Scientist: The target is an HTH araC/xylS-type domain-containing protein: MSRLFSGETGLSVRRWRRQMHVVVALPMLAGGKTVQAIADELGYDSAGAFVTMFRKTVGAPPKRFLAERSTRLRGPSLSAGNPSGTAR

The starting nanobody, numbered sequentially along its chain, is: QVQLQESGGGLVQPGGSLRLSCAASGSNFSRLDLGWYRQAPGKQRELVAAILVTRITYYADSVKGRFTISRDNAKNTVYLQMNSLKPEDTAVYYCTAERAGSEPEYWGQGTQVTVSS

The predicted pose of the binder on its target:
């Protein structure tokens, strides 16, 4: 349906809605809400559906994105000697 | 499949008010992000207002302070209250809906709003 209005308006609407979902989700993530709770509040059928949208829009899963922003804002925080410091 | 039906359009004088309604049938209304678009003759369609499932709203700059979008999940209806109407608001107004997470956009057939003396 949005493709019937080809050009910037149709594609802009879908992109805008995804961007607004991300904008709304970021404070919730920063405030410690779980991905499942955020998905429910935004009207996604599952946490997986929300994660898929978020990754497509931002390029990284929600938890990784939040961790990378915290590192950038606070500077590198090296947990030396933590062998299990993999992202999930 | 979601079906959308707009109503409430008409002819109104400049400075007047109209309230558009859009009744939805089909899927869970409470899980839809909703919007209003308009298209004037010879112009591209533009987003006027949107209201998310969380009730967070967006307005185009041209309508801020004059238009209010709202939703009534009990009645499966989204509204656009249009105050202080100007001739530039003359257009066909379309209701839209989209499920979060990738469903195709749904569009109503449109309702004409004409602002003229």
């Amino acid at each position: 349906m949005s493709r019937l209005f080809s050009g910037e308006t149709g594609l802009s609407v879908r992109r805008w809605r995804r961007q607004m979902h991300v904008v709304v989700a970021l404070p919730m993530l920063a405030g410690g809400k779980t991905v499942q709770a955020i998905a429910d509040e935004l009207g996604y059928d599952s946490a997986g559906a929300f994660v898929t949208m978020f990754r497509k829009t931002v390029g990284a899963p929600p938890k990784r994105f939040l961790a990378e922003r915290s590192t950038r804002l606070r500077g590198p925080s090296l947990s030396a000697g933590n062998p299990s410091g993999t992202a999930r | 499949q979601v079906q959308l039906q707009e109503s409430g359009g008409g002819l109104v004088q400049p400075g007047g008010s109209l309230r558009l309604s859009c009744a939805a049938s089909g899927s869970n209304f409470s899980r839809l992000d909703l919007g209003w678009y308009r298209q004037a003759p010879g112009k591209q369609r533009e987003l006027v207002a949107a209201i998310l499932v969380t009730r967070i709203t967006y307005y185009a700059d041209s309508v801020k302070g004059r238009f209010t979008i709202s939703r009534d999940n009990a009645k499966n209806t989204v509204y656009l209250q249009m105050n202080s109407l100007k001739p530039e608001d003359t257009a066909v107004y379309y209701c839209t809906a989209e499920r979060a997470g990738s469903e195709p956009e749904y569009w109503g057939q449109g309702t004409q709003v004409t602002v003229s003396s």

Colleague: All structures and effects on binding here come from computation, not experiment.

Scientist: What do the nanobody replacements R31K, T54N and A100L do? Arg31 hydrogen-bonds to the backbone of target Gly43 and Tyr44, Ala100 rests against that pair, and Thr54 against target Leu42.

Colleague: Predicted affinity falls, and the mutant has no reliable pose. Lysine keeps the charge but may not reproduce arginine's hydrogen bonds, though any of the three could be responsible.

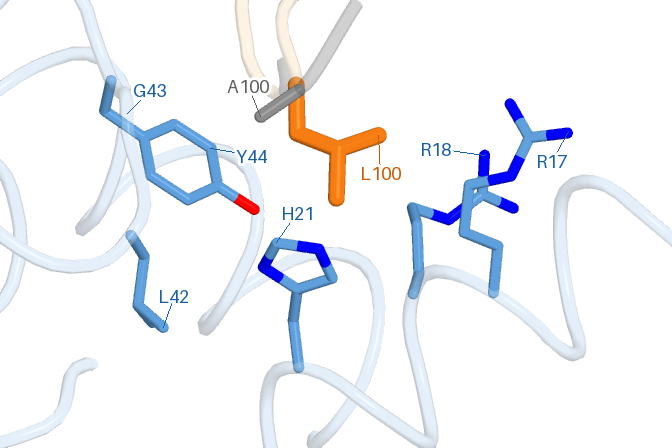
A100L near target Gly43 and Tyr44, with the old side chain gray, the new one orange and target residues blue. Each close-up shows one of several predicted models, with close polar atoms joined by dashes; only those that persist from model to model count as bonds in the text.

Scientist: And R31W, D33T and E105R? Arg31 holds that target loop, Asp33 hydrogen-bonds to target His21, and Glu105 grazes target Val13, Arg14 and Arg17.

Colleague: Predicted binding is sharply reduced, with no trustworthy pose. Removing acids and adding an arginine plausibly suits this arginine-rich helix poorly.

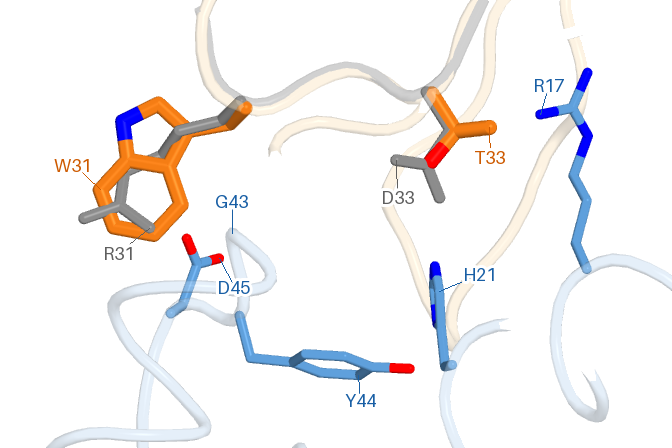
R31W and D33T laid onto the earlier pose, near target His21, Gly43 and Tyr44.

Scientist: What about G35D, R99N, A100Q and E105Q? Gly35 and Glu105 brush the target helix, Arg99 forms a salt bridge with target Asp45, and Ala100 meets the loop.

Colleague: Predicted binding is essentially unchanged, so the starting design stays. Asp35 pairs with target Arg17 and Gln100 hydrogen-bonds to target His21, perhaps offsetting the lost bridge to Asp45.

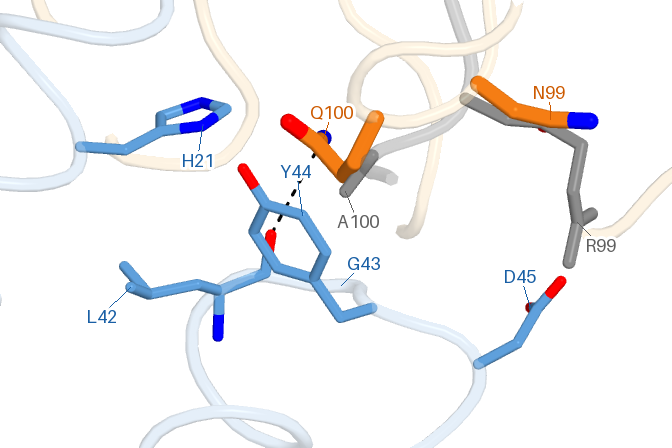
A100Q and R99N near target His21, Tyr44 and Asp45.

Scientist: How do G35A, A50V, E98T and G101L fare? Glu98 bridges to target Arg17, while Gly35, Ala50 and Gly101 lightly touch target Arg17, Trp16 and Tyr44, respectively.

Colleague: Predicted affinity holds about level, and nothing is kept. Thr98 offers only a hydrogen bond to Arg17, but Val50 meets Trp16 and Leu101 reaches target Arg17, Arg18 and Met53. Added packing may compensate for the lost charge pair.

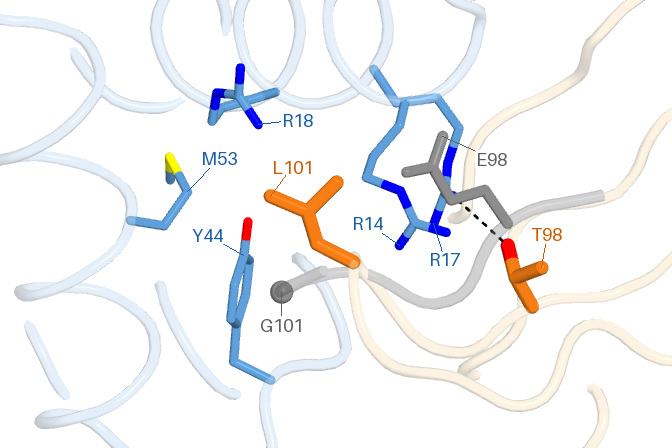
G101L and E98T near target Arg17, Arg18 and Met53.

Scientist: Take R31S, D33M, L52R and G101R. Arg31 and Gly101 border the target loop, and Asp33 and Leu52 contact target His21.

Colleague: The combination is computed to be highly unfavorable, and its placement is uncertain. Serine lacks arginine's reach, and the new positive charges may be repelled by the basic helix.

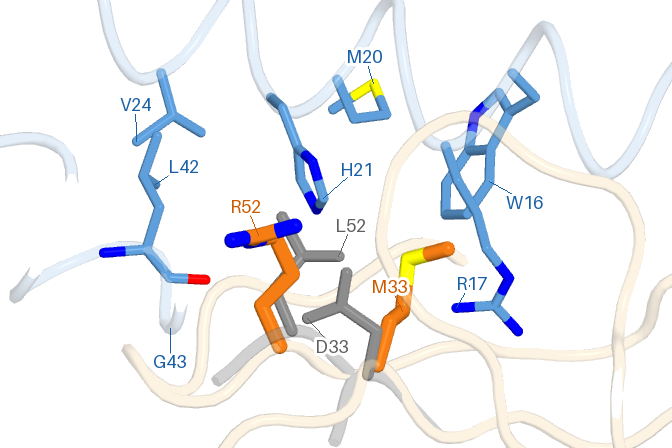
L52R and D33M laid onto the earlier pose, near target Arg17, Met20 and His21.

Scientist: What happens with V53I, A100V and E103D? Val53 lies against target Leu42, Ala100 against the loop, and Glu103 has no lasting contact.

Colleague: Predicted affinity rises, making this the running best. Ile53 meets target Gly43, Val100 adds target Arg17 and His21, and Asp103 grazes target Arg14. Asp33 loses its His21 bond, but framework Tyr37 and Leu47 gain contacts along target Leu11 to Val13. The shifted pose may fit more closely.

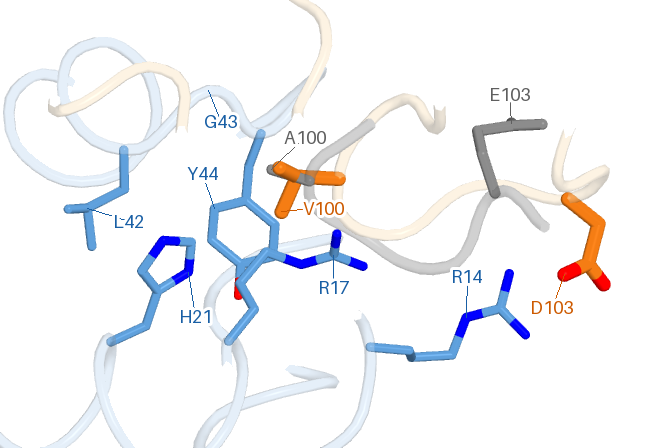
A100V and E103D near target Arg14, Arg17, His21 and Tyr44.

Scientist: From there, what of I53T, R55G and I56F? Ile53 touches target Gly43, Arg55 nothing consistently, and Ile56 target Trp16 and Met20.

Colleague: The modelled interaction gets weaker, without a dependable pose. A polar threonine or a bulky ring might disturb CDR2's hydrophobic fit.

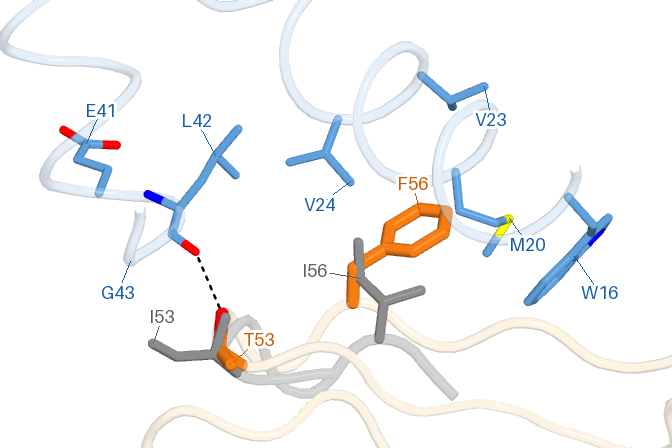
I56F and I53T near target Trp16, Met20 and Gly43.

Scientist: Suppose I53V and V100A restore the original residues, alongside P104V and E105Q. Ile53 and Val100 contact the target loop, Val100 also the helix; Pro104 has no steady partner, and Glu105 skims target Arg14.

Colleague: Predicted binding is improved, and this becomes the running best. Asp33 regains target His21 and Leu52 meets target Met20, while Tyr37 loses target Val13. Neither Val104 nor Gln105 makes steady contact, so their influence may be indirect, through CDR3's shape or charge.

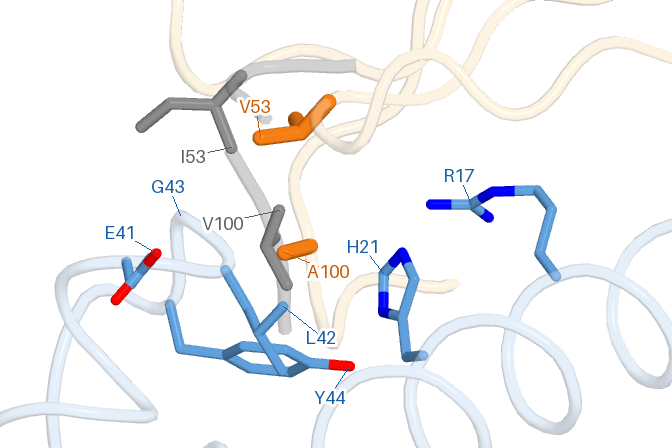
V100A and I53V near target Leu42, Gly43 and Tyr44.

Scientist: How about L52V, T54L and A100L? Leu52 sits on target Trp16 and Met20, Thr54 on target Val24, and Ala100 on Gly43 and Tyr44.

Colleague: These are computed to be unfavorable. Val52 keeps its partners, but Leu54 finds none, and Leu100 trades Gly43 for target His21. The larger side chains may nudge the nanobody out of register.

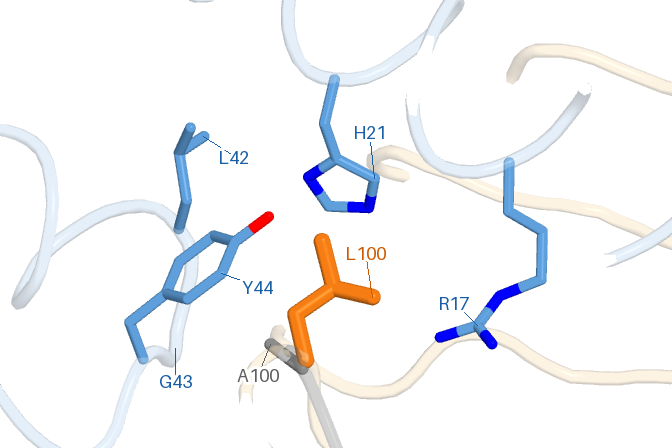
A100L near target His21, Gly43 and Tyr44.

Scientist: And R31T, V53A and A100L? Arg31 and Ala100 engage target Gly43 and Tyr44, while Val53 brushes target Glu41 and Leu42.

Colleague: Predicted affinity falls steeply, and the nanobody adopts a different pose. Leu100 still touches the loop, but Thr31 and Ala53 lose contact, probably being too short to help anchor it.

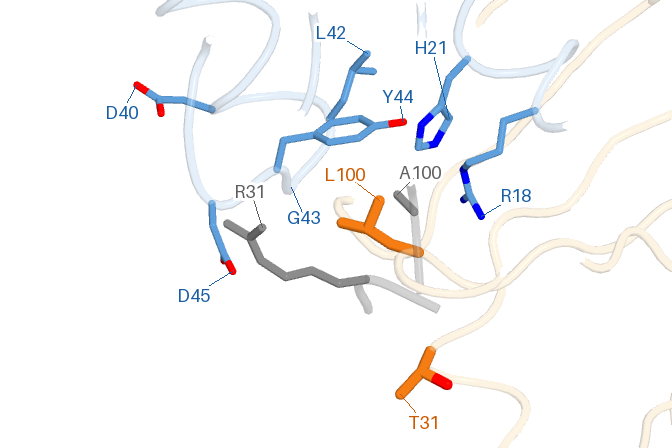
A100L and R31T near target Gly43, Tyr44 and Asp45.

Scientist: What comes of R31F, G101S and S102R? Arg31 bonds to target Tyr44's backbone, Gly101 grazes that residue, and Ser102 grazes target Arg17.

Colleague: The modelled interaction gets much weaker. Ser101 hydrogen-bonds to target Asp45's backbone and Arg102 pairs with its charge, yet this apparently cannot cover the losses. Phe31 rests on target Gly43 without hydrogen bonding, and Arg99 and Ala100 each give up contact.

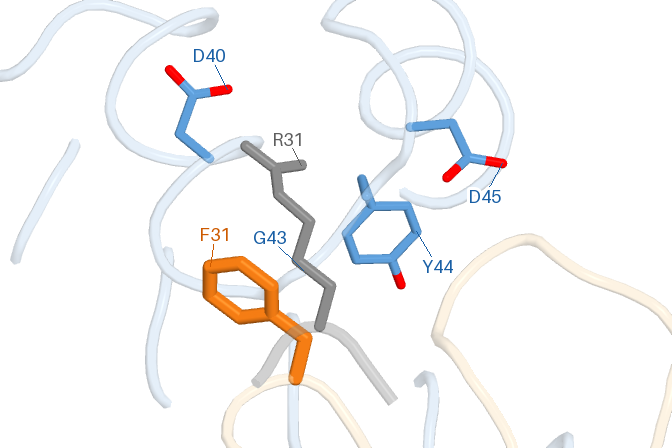
R31F near target Gly43 and Tyr44.

Scientist: Consider R31M, L52Y and R99E. Arg31 holds the target loop, Leu52 covers target Trp16 and Met20, and Arg99's backbone bonds to target Arg17.

Colleague: Predicted binding is greatly reduced, and no convincing pose emerges. Methionine is long but lacks arginine's hydrogen-bond donors, and Glu99 could repel target Asp45.

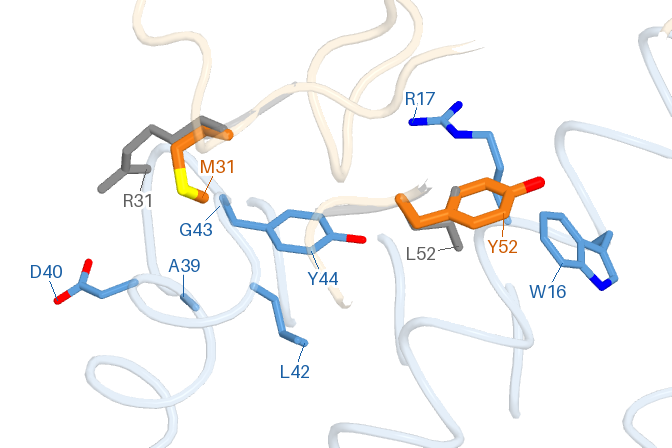
L52Y and R31M laid onto the earlier pose, near target Trp16, Gly43 and Tyr44.

Scientist: What about T54E, I56F and S102D? Thr54 touches target Val24, Ile56 target Trp16 and Met20, and Ser102 just reaches target Arg17.

Colleague: Predicted affinity falls. Glu54 places a charge against hydrophobic target Val24 and Leu42, Phe56 moves off Trp16, and Leu52 loses Trp16 and Met20. Asp102 forms no salt bridge, so poorer packing probably goes uncompensated.

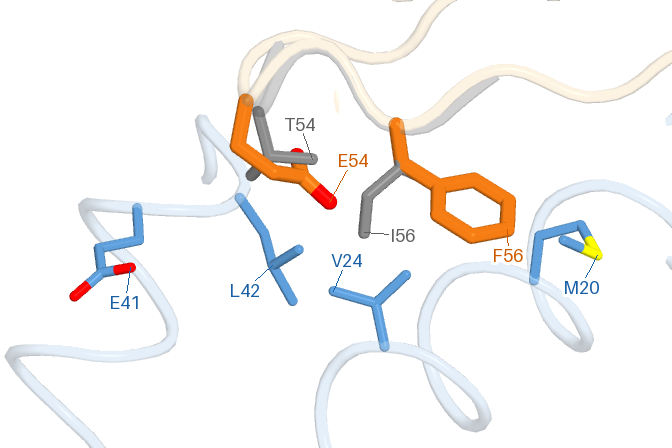
I56F and T54E near target Met20, Val24 and Leu42, with the old binder laid onto the new pose.

Scientist: And R31H, D33M, A100M and D103Q? Arg31 and Ala100 meet the target loop, Asp33 engages target Arg17 and His21, and Asp103 skims target Arg14.

Colleague: Together they are computed to be strongly unfavorable, leaving the pose unresolved. Losing polar anchors on both helix and loop is a plausible cause.

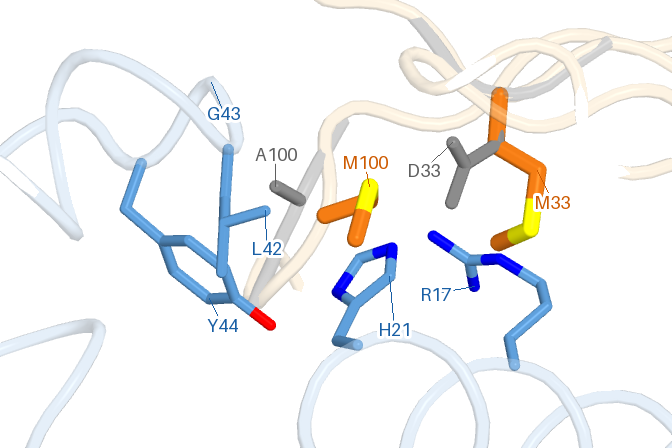
A100M and D33M laid onto the earlier pose, near target Arg17, His21 and Tyr44.

Scientist: How do R31F, L52E and A100P fare? Arg31 and Ala100 lie against target Gly43 and Tyr44, and Leu52 against target Trp16 and Met20.

Colleague: Predicted affinity falls a long way, with no credible pose. Arg31's hydrogen bonding disappears, glutamate would face a hydrophobic patch, and proline may distort CDR3.

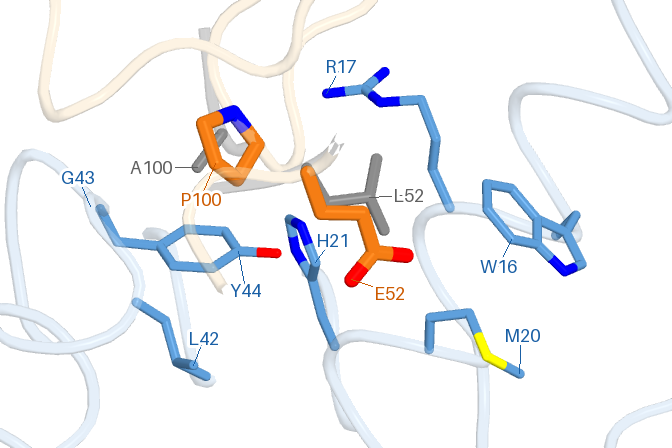
A100P and L52E laid onto the earlier pose, near target Trp16, Met20 and Tyr44.

Scientist: What of N28T, V53I and R55G? Asn28 and Arg55 have no steady partners, and Val53 only brushes target Glu41 and Leu42.

Colleague: The modelled interaction gets much stronger, giving a new running best. Ile53 settles against target Leu42 and Gly43, Arg31 switches its backbone bond from target Tyr44 to Asp40, and Tyr37 regains target Val13, though Asp33 loses target His21. Thr28 and Gly55 make no steady contact. Fuller packing and a more flexible CDR2 may help, but no replacement is tested alone.

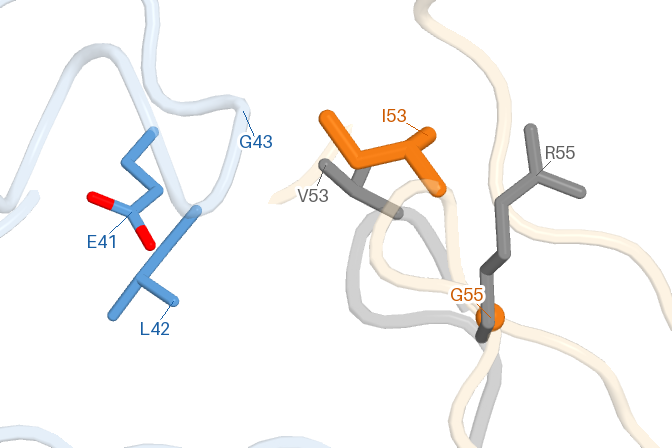
V53I and R55G near target Glu41, Leu42 and Gly43.

Scientist: What happens with G35Q, A50G, Y58R and Y106F? Gly35 grazes target Val13, Ala50 and Tyr58 touch target Trp16, Tyr58 also target Leu11, and Tyr106 nothing consistently.

Colleague: Predicted binding is heavily reduced. Gln35 meets Val13 and Arg58 bridges to target Glu8 while keeping Trp16, but Gly50 loses contact. Framework Tyr37 and Arg45 release target Val13 and Phe5, so lost packing probably outweighs the new bridge.

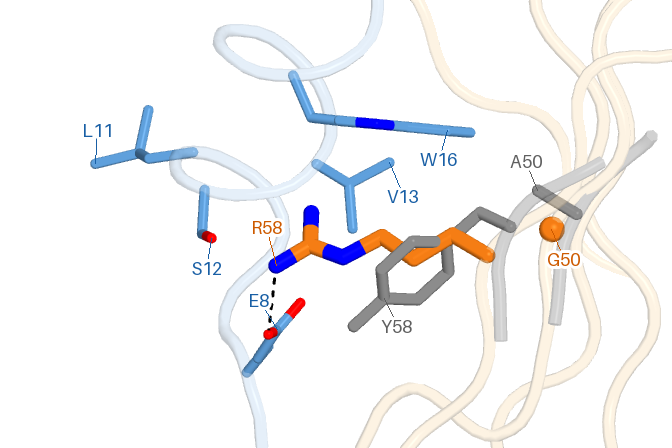
Y58R and A50G near target Glu8, Leu11 and Trp16.

Scientist: And A50W, Y58I and Y106T? Ala50 and Tyr58 share target Trp16, Tyr58 also meets target Leu11, and Tyr106 lacks a steady partner.

Colleague: The modelled interaction gets far weaker. Trp50 lies on target Val13 and Arg17, and Ile58 on target Met1, Phe5 and Trp16. The same framework contacts vanish, suggesting the bulky tryptophan may push that surface away.

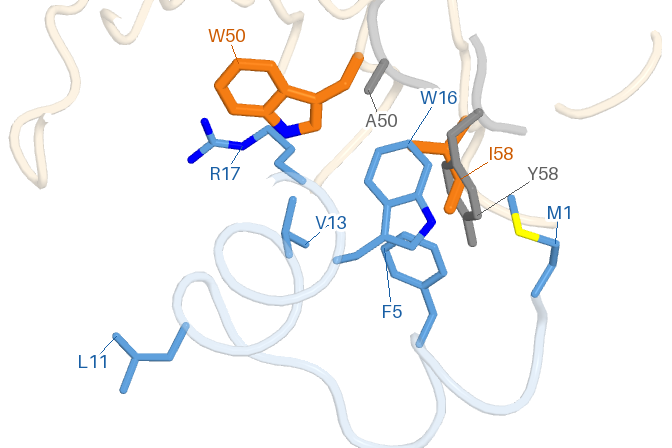
Y58I and A50W near target Phe5, Val13, Trp16 and Arg17.

Scientist: Which design is best overall?

Colleague: The one carrying N28T, V53I, R55G, E103D, P104V and E105Q, with a confidently modelled interface and predicted binding far above the start: QVQLQESGGGLVQPGGSLRLSCAASGSTFSRLDLGWYRQAPGKQRELVAAILITGITYYADSVKGRFTISRDNAKNTVYLQMNSLKPEDTAVYYCTAERAGSDVQYWGQGTQVTVSS

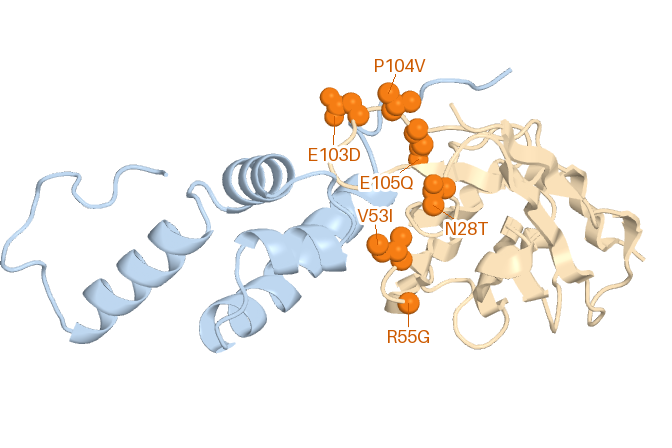
The whole final complex, with the target pale blue, the binder pale orange and side chains that differ from the start as orange spheres.

Scientist: What does this target want from a binder?

Colleague: The predictions favor complementary charges around a hydrophobic center. Nanobody Arg31 pairs with target Asp40, Arg99 with target Asp45, and Asp33 and Glu98 with target Arg17. Ala50, Leu52, Ile56 and Tyr58 surround target Trp16, while Ile53 and Thr54 cover target Leu42 and a compact Ala100 fits against target Arg17 and Tyr44. Framework Tyr37, Arg45, Leu47 and Trp107 extend the interface across target Arg3, Phe5 and Leu11 to Val13.

Above all, they favor keeping Arg31, since every mutant lacking it loses predicted affinity, whereas Glu98 and Arg99 look more negotiable. They disfavor charges at nanobody positions 52 and 54, phenylalanine at 56, leucine at 100, and changes around 50 and 58 that loosen the framework contacts. Because replacements always come in groups, each preference remains an inference.